Side-chain replacements in a minibinder against an HPt domain

The target was an HPt domain-containing protein from Wenzhouxiangellaceae.

Target sequence: MTKPLLCPSQLAEIRALEKVRPGFPEQMLALFGEAARESLDGCFGAWLSEDGPQLQSFAHRLKGTAASFGALELRQKAERLEIDAGRETPIERQRLTDIEQTIEATRQAYADWLSRT

Starting binder sequence: SAADDAAEAKGKAMVQEWLDDAEKRGDSIAFQMALPQILKGHVTMRDRRKDDPEKVKQVDETAGAMLDRLIAIIEKLGGEKDKELLADVKEFR

In silico complex, binder last:
């Protein structure tokens, strides 16, 4: 079975924040986008500089962001990137562009989920 | 129950990792990310413990301590652009 893009139980927890502050789930989507973009840009910069430890650090940060927002597929890809960066495994640019596409798909899925309320 | 205690401990550890990261990095995105993590954990655990007033009190005290730590981090490391977030965190406290 394929993993879902977003974790339903974490989405439910995020939706519950609407009761704490109206619009809070939407603010979290914006935070996800900002945090994911920052980490991805760091990954590209580290990859271009052939700085494995720095790439590992940014991949770790991306993994944490994905975990906190229930982004299951992105978390898995970020975790793999973190592992490979730590082992000095050669990393193709395609790995990073695939992660970029996954971030956008995740952001879109979250936005679609919010619109269904 | 033992399952609820385990879930609470795991949630607390996750939030402490977020706060540790915010303190280490000292940037606005890290501060902004920490607040919803504290609140998400609080809402979830409070609901889970809602039939036990003593546990609800403990859940509320834990969230308060986490918010206090986030306030201290932002006051120490934050700048002018973090003032609105700081006010928000204090309001939730």
């Amino acid at each position: 079975m394929t993993k879902p893009l977003l974790c339903p139980s974490q989405l439910a927890e995020i939706r519950a924040l609407e009761k704490v502050r109206p619009g809070f789930p939407e603010q979290m989507l914006a935070l996800f986008g900002e945090a994911a973009r920052e980490s991805l840009d760091g990954c590209f910069g580290a990859w271009l500089s052939e700085d494995g430890p720095q790439l590992q650090s940014f991949a770790h940060r991306l993994k944490g962001t994905a975990a906190s927002f229930g982004a299951l597929e992105l978390r898995q890809k970020a975790e793999r990137l973190e592992i490979d960066a730590g082992r000095e495994t050669p990393i193709e640019r395609q790995r990073l562009t695939d992660i970029e596409q996954t971030i956008e798909a995740t952001r879109q899925a979250y936005a679609d989920w919010l619109s269904r309320t | 129950s033992a399952a609820d205690d385990a879930a609470e401990a795991k949630g607390k550890a996750m939030v402490q990792e977020w706060l540790d990261d915010a303190e280490k990095r000292g940037d606005s995105i890290a501060f902004q990310m920490a607040l919803p993590q504290i609140l998400k954990g609080h809402v979830t655990m409070r609901d889970r413990r809602k039939d036990d007033p003593e546990k609800v009190k403990q859940v509320d005290e834990t969230a308060g301590a986490m918010l206090d730590r986030l306030i201290a981090i932002i006051e120490k490391l934050g700048g002018e652009k973090d003032k609105e977030l700081l006010a928000d965190v204090k309001e939730f406290r």

Every structure and every statement about binding below came from computation rather than experiment.

The first design carried Q32K/P36F and was predicted to bind far more tightly than the starting binder. In the binder's second helix, P36 had touched only target M28, whereas F36 also reached S68 and F69. K32 kept the glutamine's contact with target L31 and added a salt bridge to E34. Binder Q37 gained a hydrogen bond to target S68, while binder W18 lost contact with it. Phenylalanine plausibly filled a hydrophobic patch and suited the helix better than proline, although this design could not separate the replacements. It became the current lead.

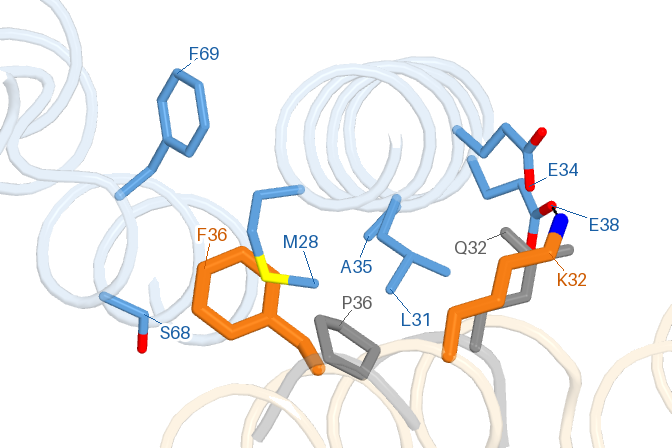
Q32K/P36F near target M28, L31, E34, S68 and F69, with the old binder laid onto the new pose, old side chains in gray, new ones in orange and target residues in blue. In every panel, a dashed line is a polar contact in that particular model; a bond that most other predictions lack is treated as absent in the text.

I29A/L39I/T44E rendered the binder less potent in the model and was dropped. All three positions lay in the second helix. I29 had rested against target E38, but alanine only grazed L31 and E38. I39 retained the leucine's contact with target F24 and added V20. T44 had lacked a steady partner, and E44 brought a negative charge close to target E13. Lost packing and charge repulsion were both possible causes.

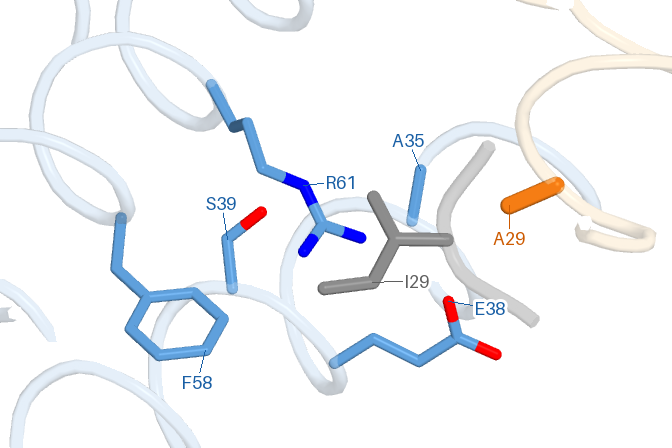
I29A with target A35, E38, S39, F58 and R61.

After F36Y, the binder was expected to bind much as before. Tyrosine kept the contacts with target M28, S68 and F69, reached I14 and L17, and hydrogen-bonded to the backbone of S68. The site apparently accommodated a hydroxyl on the ring without rewarding it, and F36 was retained.

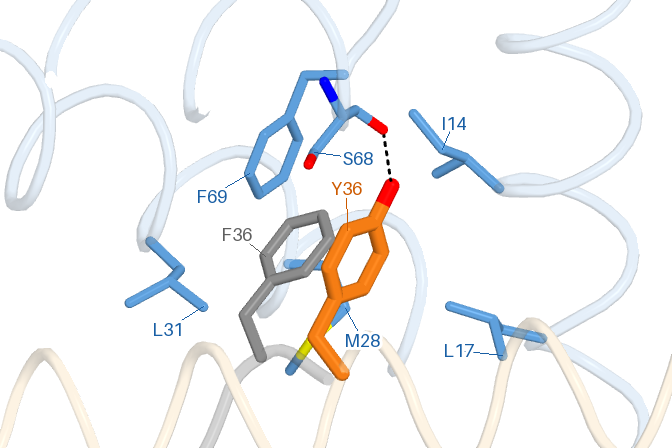
F36Y among target I14, L17, M28, L31, S68 and F69.

R25M/K40E appeared to impair predicted binding. In the binder's first helix, R25 had lain against the similarly charged target R61; methionine removed that repulsion but hardly reached the arginine. In the second helix, K40 had only brushed target Q10 and S68 in the current lead. E40 formed a hydrogen bond to Q10 but sat against E13. An acid beside E13 may again have been costly, though it was not tested alone, and neither replacement was kept.

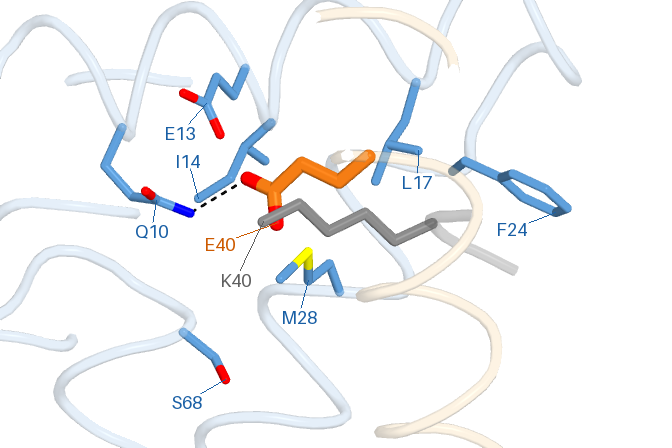
K40E with target Q10, E13, I14 and S68.

When the binder carried the reversion K32Q, its computed affinity held about steady. Glutamine still touched target L31 but could not form the salt bridge to E34. That bridge therefore seemed dispensable, which pointed to P36F as the main source of the first gain. The current lead kept K32.

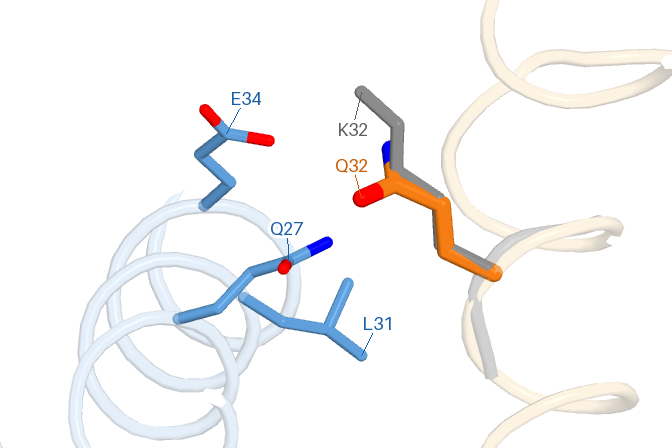
K32Q near target Q27, L31 and E34, with the old binder laid onto the new pose.

I29H rendered the binder far less potent by prediction and was discarded. Isoleucine had lain against target E38, but the histidine variant could not be placed reliably on the target, so its contacts were unknown. A rigid, polar ring may have fitted poorly where a branched aliphatic side chain had been.

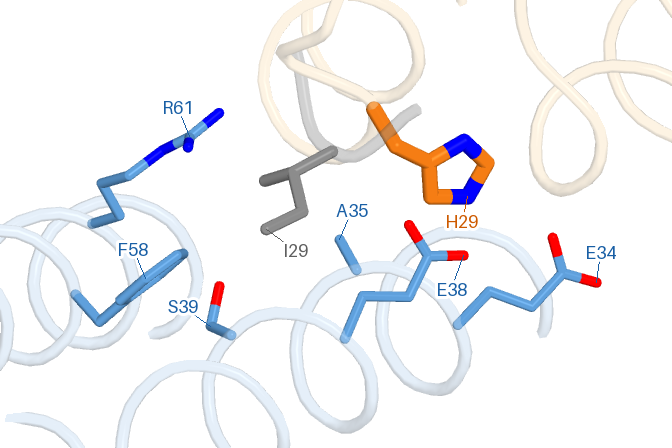
I29H laid onto the earlier design's pose, near target E34, A35, E38 and R61.

After R25D/T44S/D88E, the binder was predicted to bind more tightly. D25 turned the repulsion from target R61 into a salt bridge. S44 met target E13 and hydrogen-bonded to it, where threonine had made no lasting contact. In the fourth helix, D88 had lacked a steady partner in the current lead, while the longer E88 lay against target loop residue R21 and formed a salt bridge. Binder M14 also gained contacts with target A67 and S68. Each replacement complemented a charged target residue, but their shares of the gain were unresolved. All three entered the current lead.

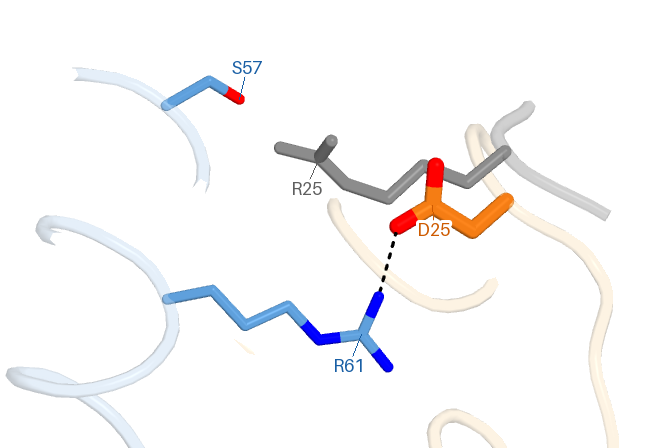
R25D with target S57 and R61.

D27S/E88D appeared to impair binding severely in the model, leaving no trustworthy bound arrangement. D27, in the loop between the binder's first two helices, had formed a salt bridge with target R61 despite lying near the acidic E38. Serine removed that charge, and aspartate shortened the side chain that had reached target R21. Since earlier designs had tolerated D88, suspicion fell more on D27S, although it was not isolated. The current lead stood.

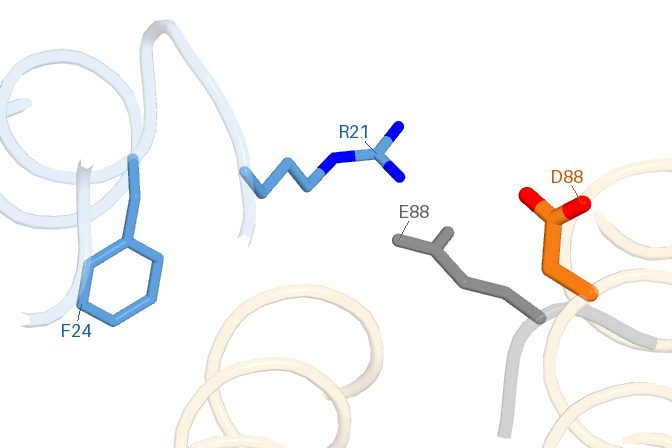
E88D with target R21 and F24.

When the binder carried D27E/A30M, its predicted affinity fell sharply, and the pair was rejected. Glutamate preserved the charge with which D27 had engaged target R61, while methionine added bulk in the second helix, where A30 had just skimmed the same arginine. Crowding was a possible cause, but the modelled complex was too uncertain to show it.

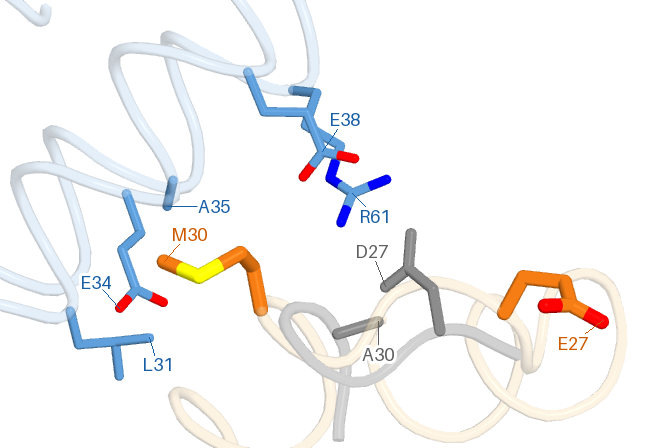
D27E/A30M laid onto the earlier design's pose, near target L31, E34, A35, E38 and R61.

F36W rendered the binder much less potent in the prediction. In the current lead, F36 touched target I14, L17, M28, L31, S68 and F69. Tryptophan kept I14, L17 and M28, reached F24 and hydrogen-bonded to the S68 backbone, but lost L31 and F69. Binder M14 also came away from target A67 and S68, and binder W18 lost its hydrogen bond to S68. A site that accepted phenylalanine and tyrosine seemed unable to take the larger double ring without disturbing neighboring contacts. F36 stayed.

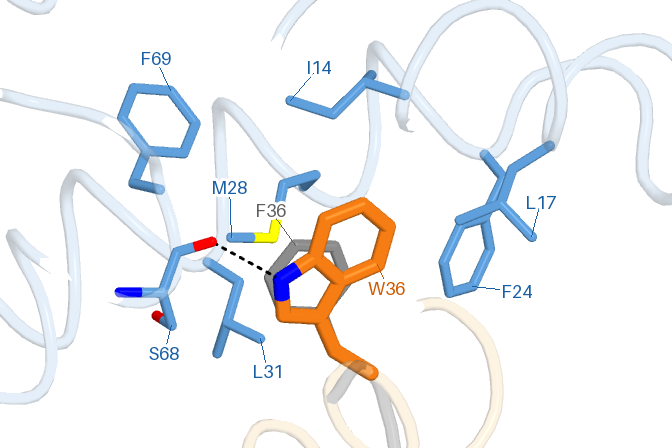
F36W among target I14, L17, F24, M28, L31, S68 and F69.

After K40Y/E91Q, the binder was expected to bind far more loosely. In the current lead, K40 lay against target E13 and hydrogen-bonded to Q10 and the S68 backbone; tyrosine touched and hydrogen-bonded to E13 alone. In the fourth helix, Q91 lost the salt bridge that E91 had made with target R21. Binder V43 gained contact with target L17, but the D25 bridge to R61 disappeared, as did the packing of binder M14 against S68 and S44 against E13. Removing either charge could have unsettled the interface, and neither replacement was adopted.

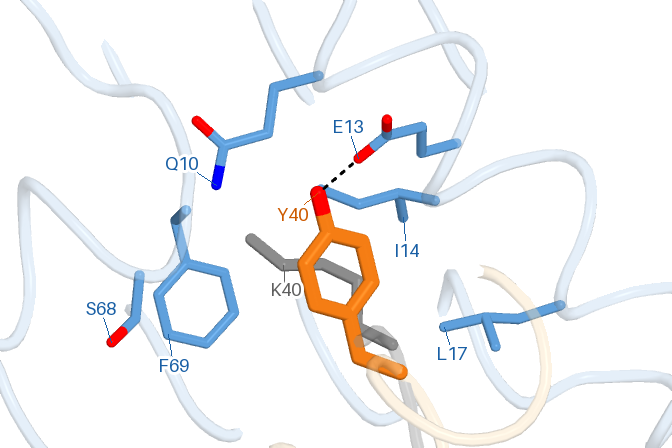
K40Y with target Q10, E13, S68 and F69.

F36L/Q37Y appeared to weaken predicted binding greatly, and no dependable complex emerged. Leucine removed the ring from the target's hydrophobic patch, while tyrosine replaced the neighboring glutamine that had hydrogen-bonded to target S68. Either less complete filling or added bulk beside S68 might have been responsible. The current lead was unchanged.

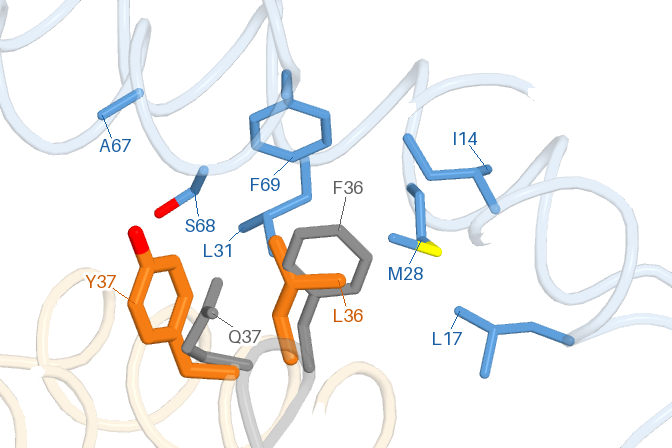
F36L/Q37Y with target I14, L17, M28, L31, S68 and F69.

When the binder carried D25Y/M33H, its computed affinity dropped steeply, and its position on the target became uncertain. Tyrosine removed the acid that had paired with target R61. Histidine put a polar ring in the second helix where M33 had nestled against target L31, A35 and F69. Both changes seemed chemically ill matched to those partners, but neither could be blamed alone, and both were set aside.

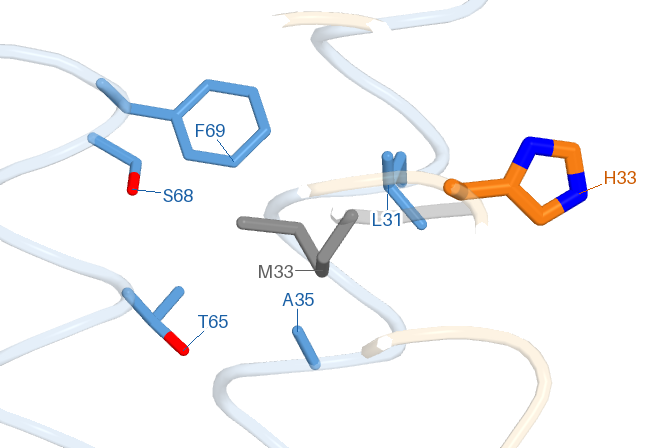
M33H laid onto the earlier design's pose, near target L31, A35, T65, S68 and F69.

K81E rendered the binder more potent in the model and joined the current lead. Neither lysine nor glutamate at this position in the fourth helix made steady contact with the target, so the contacts did not explain the gain. An effect on overall charge or on the binder's own fold remained conjecture.

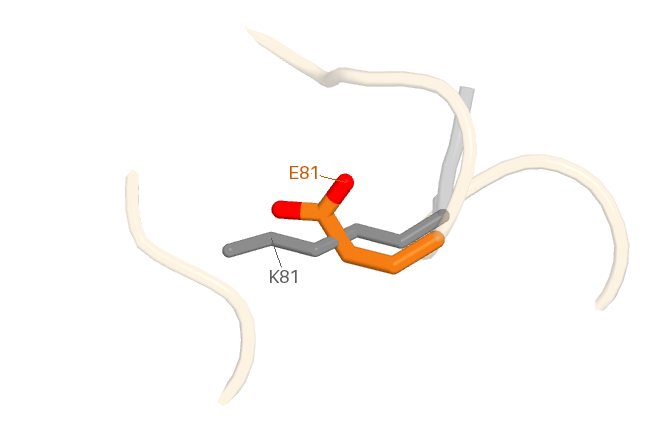
K81E, with no target residue close enough to be drawn.

After D27E/I29V/F36L, the binder was predicted to bind more loosely. E27 retained the salt bridge to target R61 and still lay near E38, and V29 matched the isoleucine's contacts with target E34, A35 and E38. L36 kept target M28, L31 and F69 but lost I14, L17 and S68, making incomplete filling of the patch the likeliest explanation. The persistence of the bridge also hinted that A30M had been the more disruptive half of D27E/A30M. None of the three was kept.

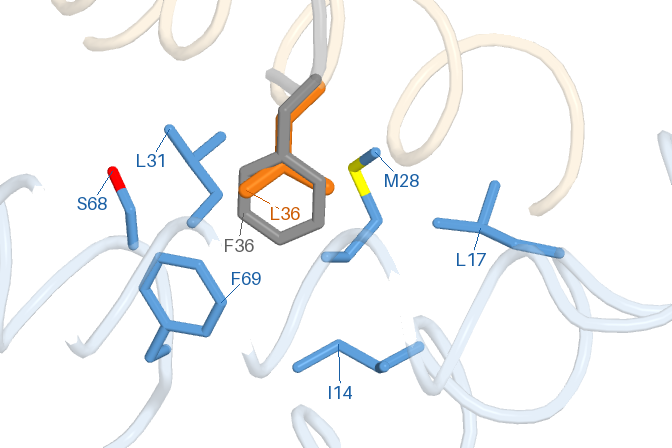
F36L among target I14, L17, M28, L31, S68 and F69.

F92L appeared to have little effect on predicted binding. Near the end of the fourth helix, F92 had covered target V20, R21 and F24, whereas leucine made only glancing contact with V20 and F24. The salt bridges from binder D25 to target R61 and from binder K32 to target E34 also vanished. These losses did not account for the steady outcome, but suggested some tolerance at this edge of the interface. F92 was retained.

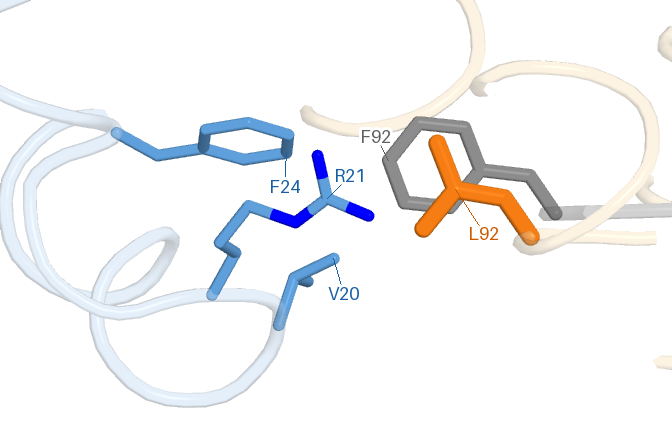
F92L with target V20, R21 and F24.

The best design overall was thus the one produced by K81E, carrying R25D/Q32K/P36F/T44S/K81E/D88E relative to the start. It was predicted to bind far better than the starting binder, with a confidently modelled interface.

Final binder sequence: SAADDAAEAKGKAMVQEWLDDAEKDGDSIAFKMALFQILKGHVSMRDRRKDDPEKVKQVDETAGAMLDRLIAIIEKLGGEEDKELLAEVKEFR

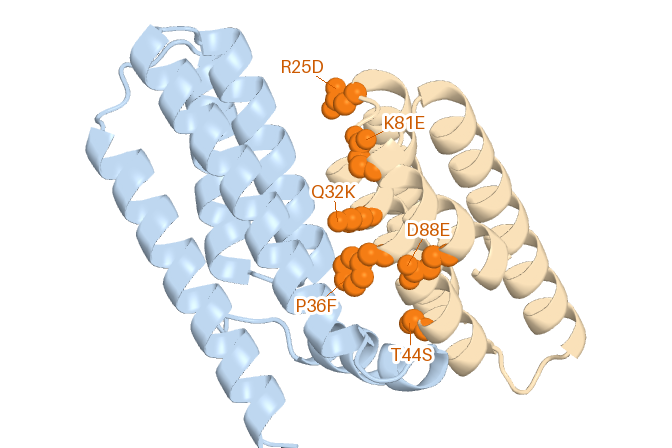
The whole final complex, with the target in pale blue, the binder in pale orange and the side chains that differ from the start as orange spheres.

Against this target, the predictions most clearly favored a single aromatic ring, phenylalanine or tyrosine, at binder position 36, filling the patch formed by target I14, L17, M28, L31, S68 and F69. Tryptophan appeared too large, and designs with leucine or proline fared worse. Beside it, they favored an aliphatic side chain such as isoleucine at 29 and disfavored histidine there. Methionine at 33, alanine at 30 and glutamine at 37 seemed worth preserving, although each was replaced only in combination.

Around this core, and again on evidence from combined replacements, the predictions favored complementary polar groups: acids at binder 25 and 27 for target R61, glutamates at 88 and 91 for target R21, and lysine at 40 with serine at 44 for the region around target Q10 and E13. Designs that placed an acid beside E13, or stripped these charges from the current lead, were all predicted to bind more weakly. Positions 32 and 92 tolerated glutamine and leucine, respectively, and glutamate at 81 was favored for reasons the interface did not reveal.